# Designing a minibinder against a Thermanaerothrix cupin

The target is a cupin type-2 domain-containing protein from Thermanaerothrix.

Target sequence: MMDKPYILFENLTSLTPTVPANSILSRTLLQHPRLKVTLFAFGAGQELSEHTASMPAVIHILEGECDLRLGKDVYTLRDGAWVFMEAHTPHALLAHTDLRMLLLMLPE

Starting binder sequence: GIEDYSIYIPDGSPPYADVVIEIEDEEDVEKIQKFAKKLPVVKDVIINEDDGKYELHVWVKDKKEFIKKVEEFAKEN

The predicted pose of the binder on its target:
């Protein structure tokens, strides 16, 4: 019998209080059959090359500034930005500052 | 050398990387990450932490070449 039918994070950015220089750190927050949640911390200047994911995903910028490429389009995003991508959407990211972002993946 | 690690190739589900390296000892995470970032075959490296367990998630141009280089590095260090 489960203790609670929910999982609560009162403050996401506090879970990565130090952003490592010259690195990208991720922390798995939830692995549920219907939802995977990963918290990312990018050091300023770090990037993820263009790739695709096999499932739909949400990118939510919690803190910082980045360029996010979505297909042929490039957007400069800051705190509060929220992006839904269908499966197989090409994307790439370049952090301009130390960056914290949330990735939600929607497994079938 | 670095002994407590394992390497696998994910099948396209999470994790979505080309190669994953599970690393038991926290001090070895930085060593392997710094080595991997220097390799021309490597496109991206993420350090993943889940409940005190560490993985490197790596995107590469050639999986076989990368795995061989990591295994050689681990023997030497």

All structures and binding outcomes here are computed predictions, not measurements.

## The binder's first helix and loops

Step 1. Binder Asp4 has no steady target contact, and Gln33, in the first helix, grazes target Asn22 and Ser23. What do Asp4Asn and Gln33Asn do?

Result: The ranking is about the same, so the parent sequence stays. The shorter Asn33 hydrogen-bonds to target Ser23, while Asn4 makes no lasting contact. A new hydrogen bond need not improve a design.

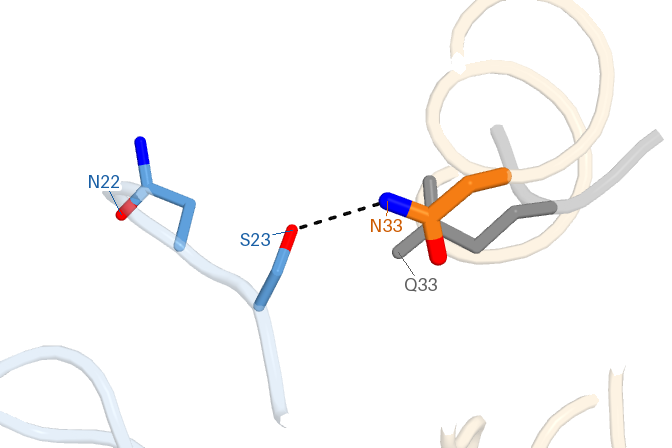
Gln33Asn beside target Asn22 and Ser23, with the old side chain gray, the new one orange and target residues blue. Here and below, any dashes link polar atoms that lie close in one sampled model; the text follows the consensus of the predictions, so the two can differ.

Step 2. Binder Glu22, in the second strand, has no steady contact. What if Glu22Ala accompanies Gln33Asn, at the position grazing target Asn22 and Ser23?

Result: The pair ranks higher and is carried forward. Asn33 again bonds to target Ser23, and binder Pro15 now packs against target Met105. Comparison with step 1 suggests that Glu22Ala matters, but Ala22 has no steady contact to explain why.

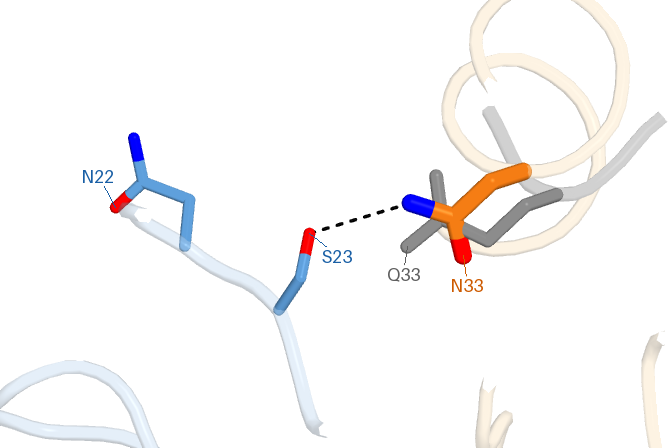
Gln33Asn with target Asn22 and Ser23.

Step 3. Binder Glu30 and Lys64 lie in separate helices, neither in steady contact with the target. How do the charge reversals Glu30Arg and Lys64Asp fare?

Result: They are predicted to be tolerated, without benefit, and are not kept. Neither new residue engages the target. The binder's loop gains contacts with target Ser49, His51 and Thr52, perhaps offsetting those lost at target Ser23, Gln46 and Met105.

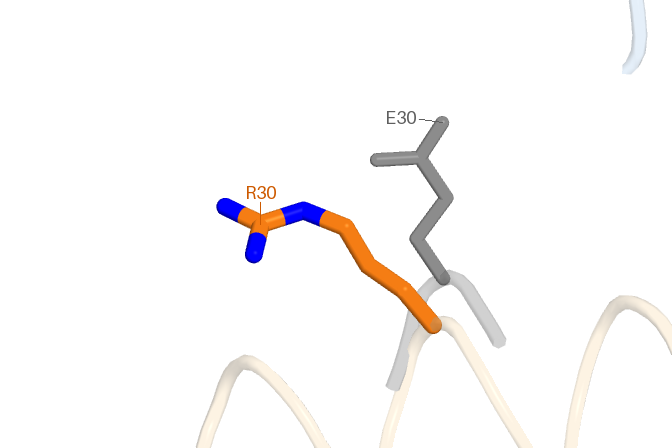
Glu30Arg, with no target residue close enough to draw.

Step 4. Binder Pro14 rests on target Ser54 and bonds to its backbone or side chain. Binder Asp44, in the third strand, packs against target Leu48 and Ser49 and hydrogen-bonds to Ser49's backbone and side chain. What follows from Pro14Ala and Asp44Gln?

Result: The predicted loss is large. Ala14 only brushes target Lys36. Gln44 still meets target Leu48 but leaves Ser49, bonding instead to the backbone of target Glu47. The longer, neutral side chain probably fits poorly, though losing the proline may also hurt.

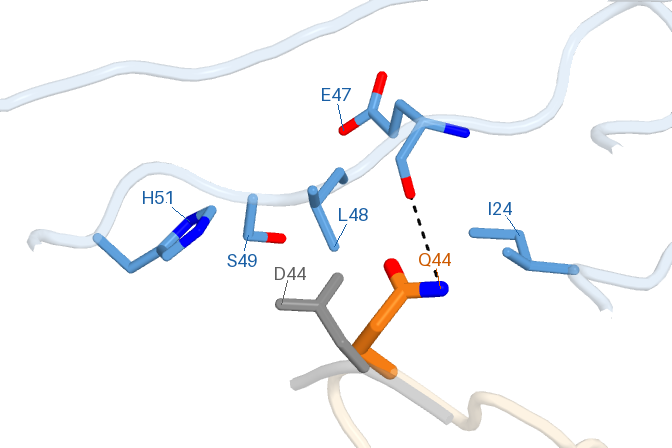
Asp44Gln with target Ile24, Glu47, Leu48, Ser49 and His51.

Step 5. Binder Ser13 (loop), Lys34 (first helix) and Tyr54 (fourth strand) all lack steady target contacts. What is the effect of Ser13Asp, Lys34Asp and Tyr54Trp?

Result: Computed binding goes up, and all three enter the parent sequence. Asp13 grazes target Ser54, the larger Trp54 just reaches target Leu25, and Asp34 has no steady partner. Binder Pro15 leaves target Met105. These faint contacts do not explain the gain or single out a cause.

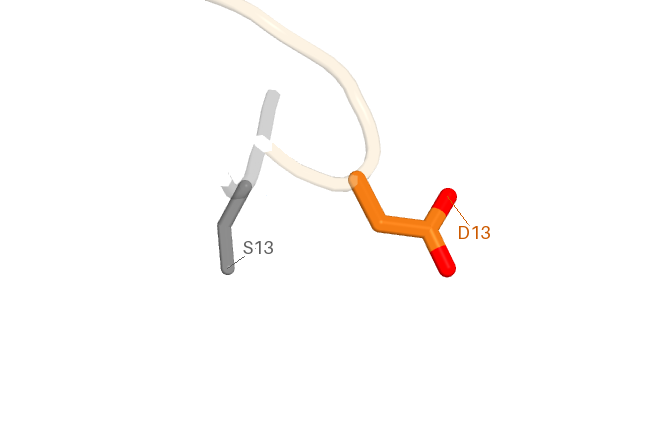
Ser13Asp, with the old binder laid onto the new pose and no target residue close enough to draw.

## The third strand and the helix beside it

Step 6. Binder Lys43 brushes target Ser49, while Asp44 hydrogen-bonds to that serine and packs against it and target Leu48. How do Lys43Arg and Asp44Pro rank?

Result: They rank far lower. Arg43 grazes target Ser49 and His51, and Pro44 lies against target Ile24. Binder Ile46 loses target Phe40 and Leu48, and binder Lys37 loses target Gln46. Proline cannot supply aspartate's hydrogen bonds and probably distorts the strand.

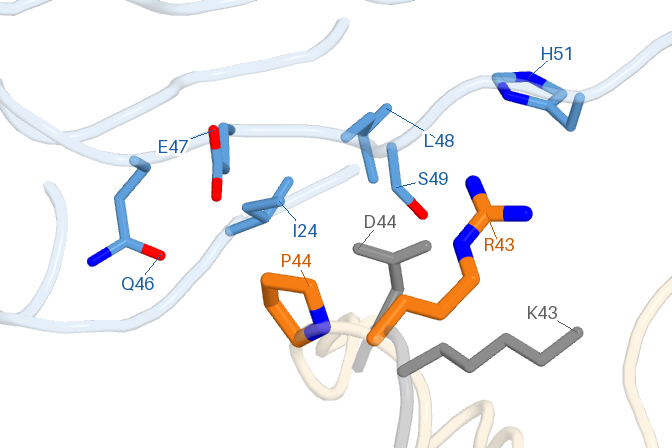
Asp44Pro and Lys43Arg with target Ile24, Gln46, Glu47, Leu48, Ser49 and His51.

Step 7. Binder Glu49 pairs backbone to backbone with target Ser26 and Thr28 and forms a salt bridge with target Arg27. Binder Glu30 has no steady contact. What do Glu30Arg and Glu49Leu bring?

Result: They bring a predicted gain and join the parent sequence. Leu49 keeps only the pairing with target Ser26, and Arg30 stays out of contact. In the binder's helix, Asn33 trades target Ser23 for the backbone of target Asn22, Asp34 bonds to Asn22, and Lys37 packs against it in place of a hydrogen bond. This rearrangement may outweigh the lost salt bridge, though neither substitution is tested alone.

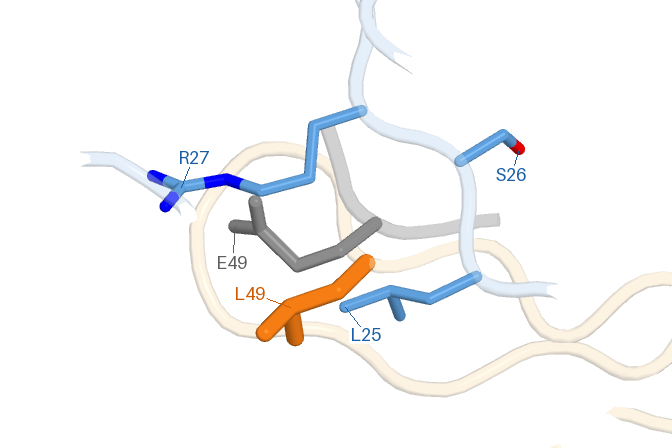
Glu49Leu with target Leu25, Ser26 and Arg27.

Step 8. Binder Asp34 now hydrogen-bonds to target Asn22, and binder Leu49 pairs with the backbone of target Ser26. What happens with Asp34Glu and Leu49Pro?

Result: The calculation strongly disfavors them. Glu34 only grazes target Asn22. Pro49 rests on target Leu25 without the backbone pairing, and binder Asp50 loses target Thr28, although binder Asn48 gains a bond to Ser26's backbone. Proline lacks a backbone NH, which likely disrupts the pairing of strands.

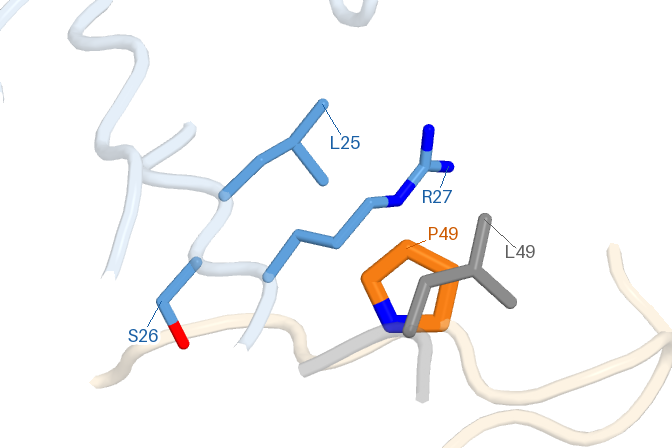
Leu49Pro with target Leu25, Ser26 and Arg27.

Step 9. Binder Lys43 makes a backbone hydrogen bond with target Ser49, which binder Asp44 also holds. Where do Lys43His and Asp44Arg lead?

Result: Computed binding falls steeply. His43 loses contact. Arg44 keeps target Leu48 and the bond to Ser49's backbone, but not the bond to its side chain. Binder Ile46 also slips off target Leu48. A long, positive side chain seems a poor replacement for the compact aspartate.

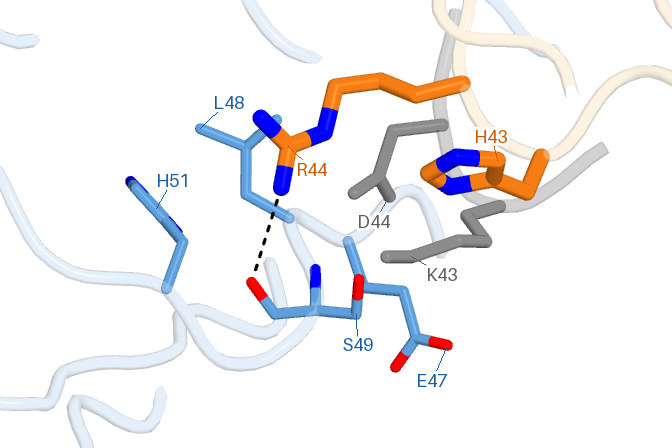
Asp44Arg and Lys43His with target Glu47, Leu48, Ser49 and His51.

Step 10. Binder Lys37 packs against target Asn22 and bonds to target Gln46. Binder Ile47 pairs with the backbone of target Ile24 and Ser26 and rests on target Leu25. How are Lys37Glu and Ile47Glu received?

Result: They are predicted to be very damaging. The binder adopts a different pose, in which neither glutamate has a steady contact. Reversing the helix charge, placing an acid against a hydrophobic leucine, or both could be responsible.

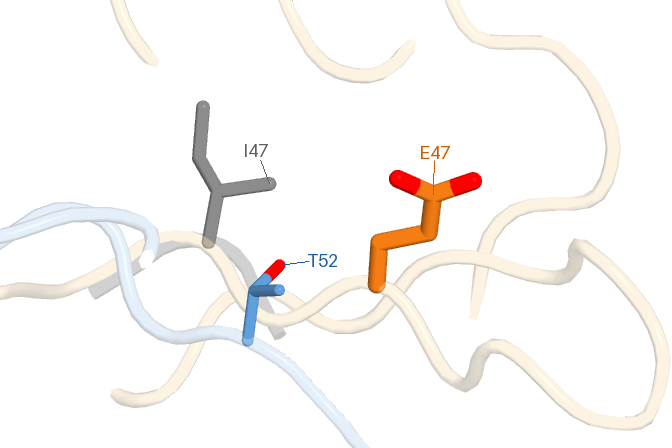
Ile47Glu with target Thr52, the old binder laid onto the new pose.

Step 11. Binder Asp44 hydrogen-bonds to target Ser49, and binder Asp50 to the backbone and side chain of target Thr28. What do the similarly shaped amides of Asp44Asn and Asp50Asn do?

Result: The design ranks far lower. Packing survives, but Asn44 loses the bond to target Ser49's side chain and Asn50 no longer bonds to target Thr28, though binder Asn48 now does. Shape alone appears insufficient, perhaps because a carboxylate accepts hydrogen bonds more strongly than an amide.

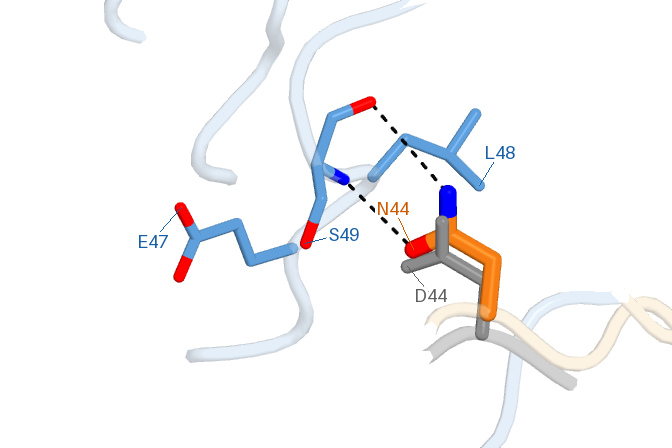
Asp44Asn with target Glu47, Leu48 and Ser49.

Step 12. Binder Ile46 nestles against target Ile24, Phe40 and Leu48, and binder Lys43 has its backbone bond with target Ser49. What comes of Lys43Glu and Ile46Lys?

Result: A large predicted loss follows, and the binder cannot be placed reliably, so its contacts are unknown. Burying lysine's charge in a hydrophobic patch is a plausible cause, but Glu43 may contribute.

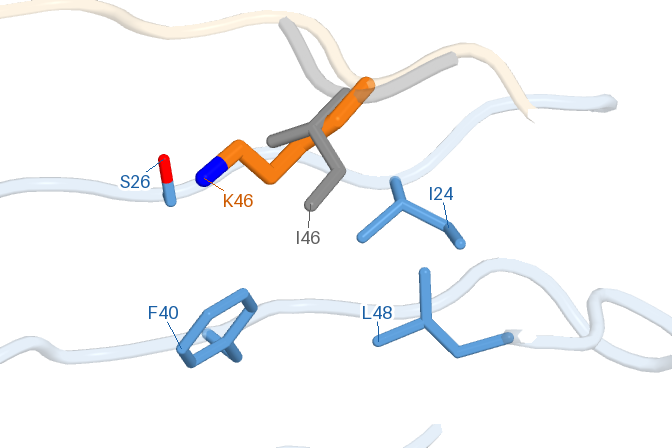
Ile46Lys with target Ile24, Ser26, Phe40 and Leu48.

Step 13. Binder Ile47 lies on target Leu25 within the paired strands, and binder Asp50 bonds to target Thr28. How do Ile47Arg and Asp50Glu compare with the parent sequence?

Result: They are heavily disfavored by the calculation. Arg47 preserves the pairing and packing and adds a bond to target Ser23. Glu50 touches target Thr28 without hydrogen-bonding, and binder Asp34 loses target Asn22. Glutamate may be too long here, while arginine lacks isoleucine's strand-favoring branched shape.

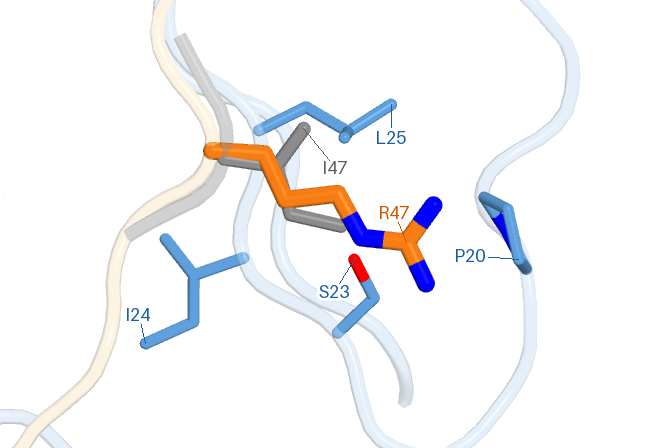
Ile47Arg with target Pro20, Ser23, Ile24 and Leu25.

Step 14. Binder Asp34 bonds to target Asn22, and binder Lys43 to target Ser49. What is the outcome of Asp34Met and Lys43Tyr?

Result: Computed binding drops sharply and the pose shifts. Met34 has no steady contact, and Tyr43 only skims target Ser49. The bond to target Asn22's backbone passes from binder Asn33 to Lys37. Losing polar contacts at separate sites probably loosens the fit.

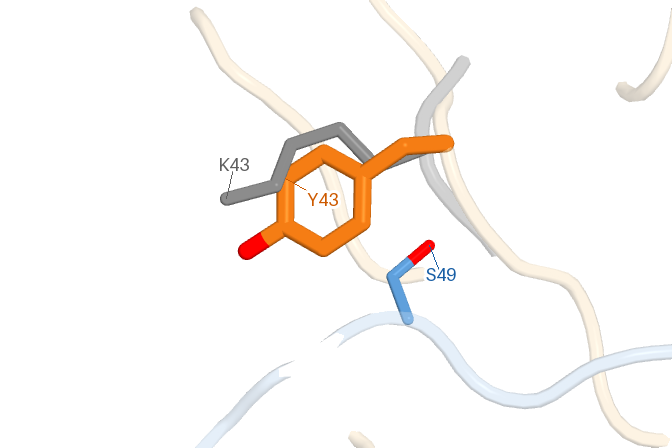
Lys43Tyr with target Ser49.

Step 15. Binder Ile46 sits on target Ile24, Phe40 and Leu48, binder Asn48 bonds to target Ser26, and binder Trp54 grazes target Leu25. What do Ile46Leu, Asn48Gln and Trp54Leu do together?

Result: There is a plain predicted loss. Leu46 keeps target Ile24 and Phe40 but exchanges Leu48 for Ser26. Gln48 merely brushes target Ser26, and Leu54 loses contact. Exact length and branching seem to matter even when the chemistry is similar.

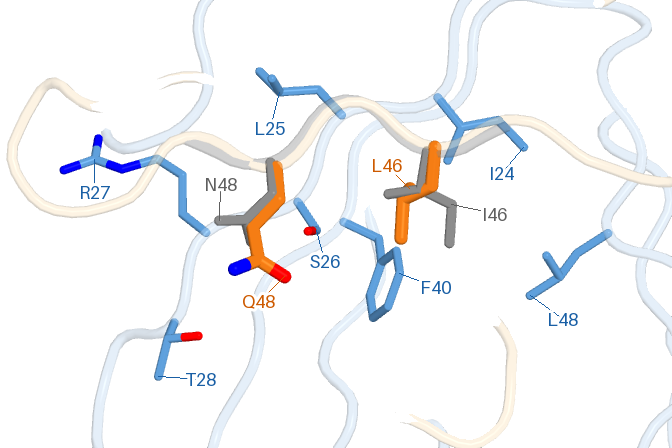
Ile46Leu and Asn48Gln with target Ile24, Leu25, Ser26, Arg27, Thr28, Phe40 and Leu48.

Step 16. Binder Asp44 packs against target Leu48 and Ser49 and bonds to the serine, while binder Val45 lightly touches target Ile24. How do Asp44Glu and Val45Ala fare?

Result: The pair ranks far below the parent sequence. Glu44 retains the hydrogen bonds but no longer packs against target Ser49, and Ala45 loses contact. Binder Asn33 and Asp34 release target Asn22, and the backbone bond to target Thr28 passes from binder Asp50 to Leu49. A longer acid may displace the strand, or alanine may weaken it.

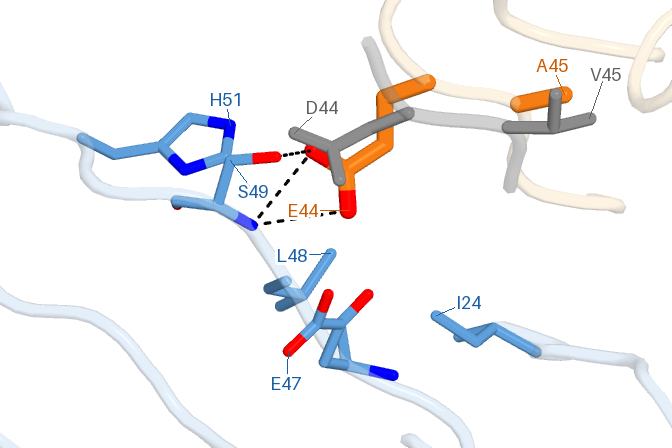
Asp44Glu and Val45Ala with target Ile24, Glu47, Leu48, Ser49 and His51.

Step 17. Binder Lys37 contacts target Asn22 and Gln46, and binder Ile47 covers target Leu25. What follows from Lys37Val and Ile47Tyr?

Result: The predicted damage is large, and the pose shifts. Tyr47 keeps the strand pairing and packs against target Ser23 and Leu25, but Val37 only grazes target Asn22 and loses Gln46. Binder Asn33 and Asp34 also lose target Asn22, and binder Asp50 loses Thr28's backbone. Valine probably lacks the reach, and the bulky ring may push the binder aside.

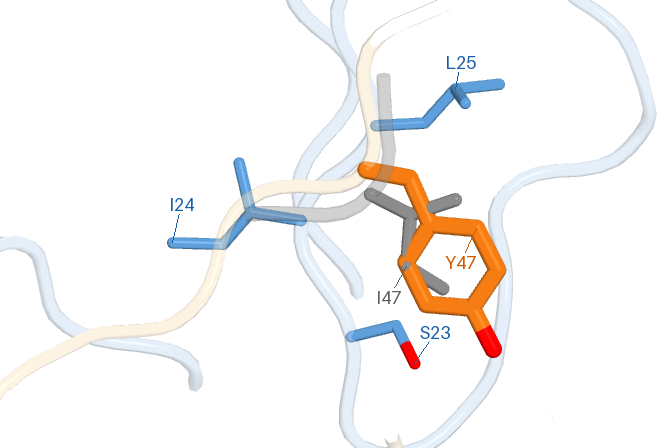
Ile47Tyr with target Ser23, Ile24 and Leu25.

## The whole interface

The best design comes from step 7. It carries Ser13Asp, Glu22Ala, Glu30Arg, Gln33Asn, Lys34Asp, Glu49Leu and Tyr54Trp, ranks far higher than the start, and has a confidently predicted interface.

Final binder sequence: GIEDYSIYIPDGDPPYADVVIAIEDEEDVRKINDFAKKLPVVKDVIINLDDGKWELHVWVKDKKEFIKKVEEFAKEN

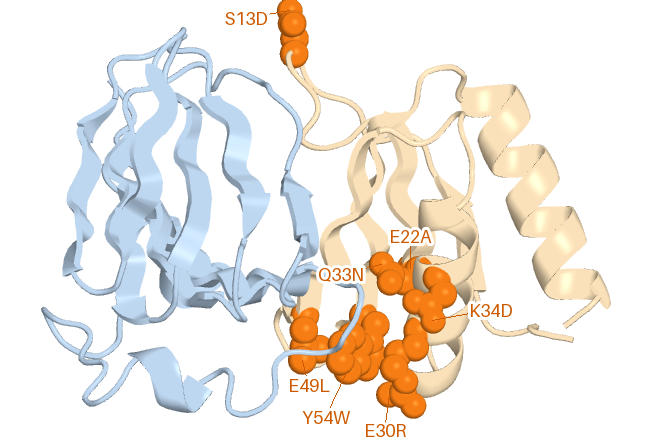
The final complex, with the target pale blue, the binder pale orange and side chains that differ from the start as orange spheres.

The predictions favor a binder strand that pairs with the target backbone at Ile24 and Ser26. Binder position 46 suits isoleucine, against target Ile24, Phe40 and Leu48, as does position 47, over target Leu25. Short polar side chains flank this core: binder Asp44 at target Ser49, binder Asn48 at target Ser26 and binder Asp50 at target Thr28. Binder Lys43 adds a backbone bond with target Ser49, and position 49 accepts leucine without a salt bridge. In the binder's helix, Asn33, Asp34 and Lys37 gather around target Asn22, with the long lysine also reaching target Gln46.

Because substitutions come in groups, the warnings are inferences. The predictions argue against proline in the pairing strand, charge at binder positions 46 and 47, a bulky ring at 47, and replacing Lys37 or Lys43. They also argue against lengthening or neutralizing binder Asp44 and Asp50: every variant that replaces either ranks far lower.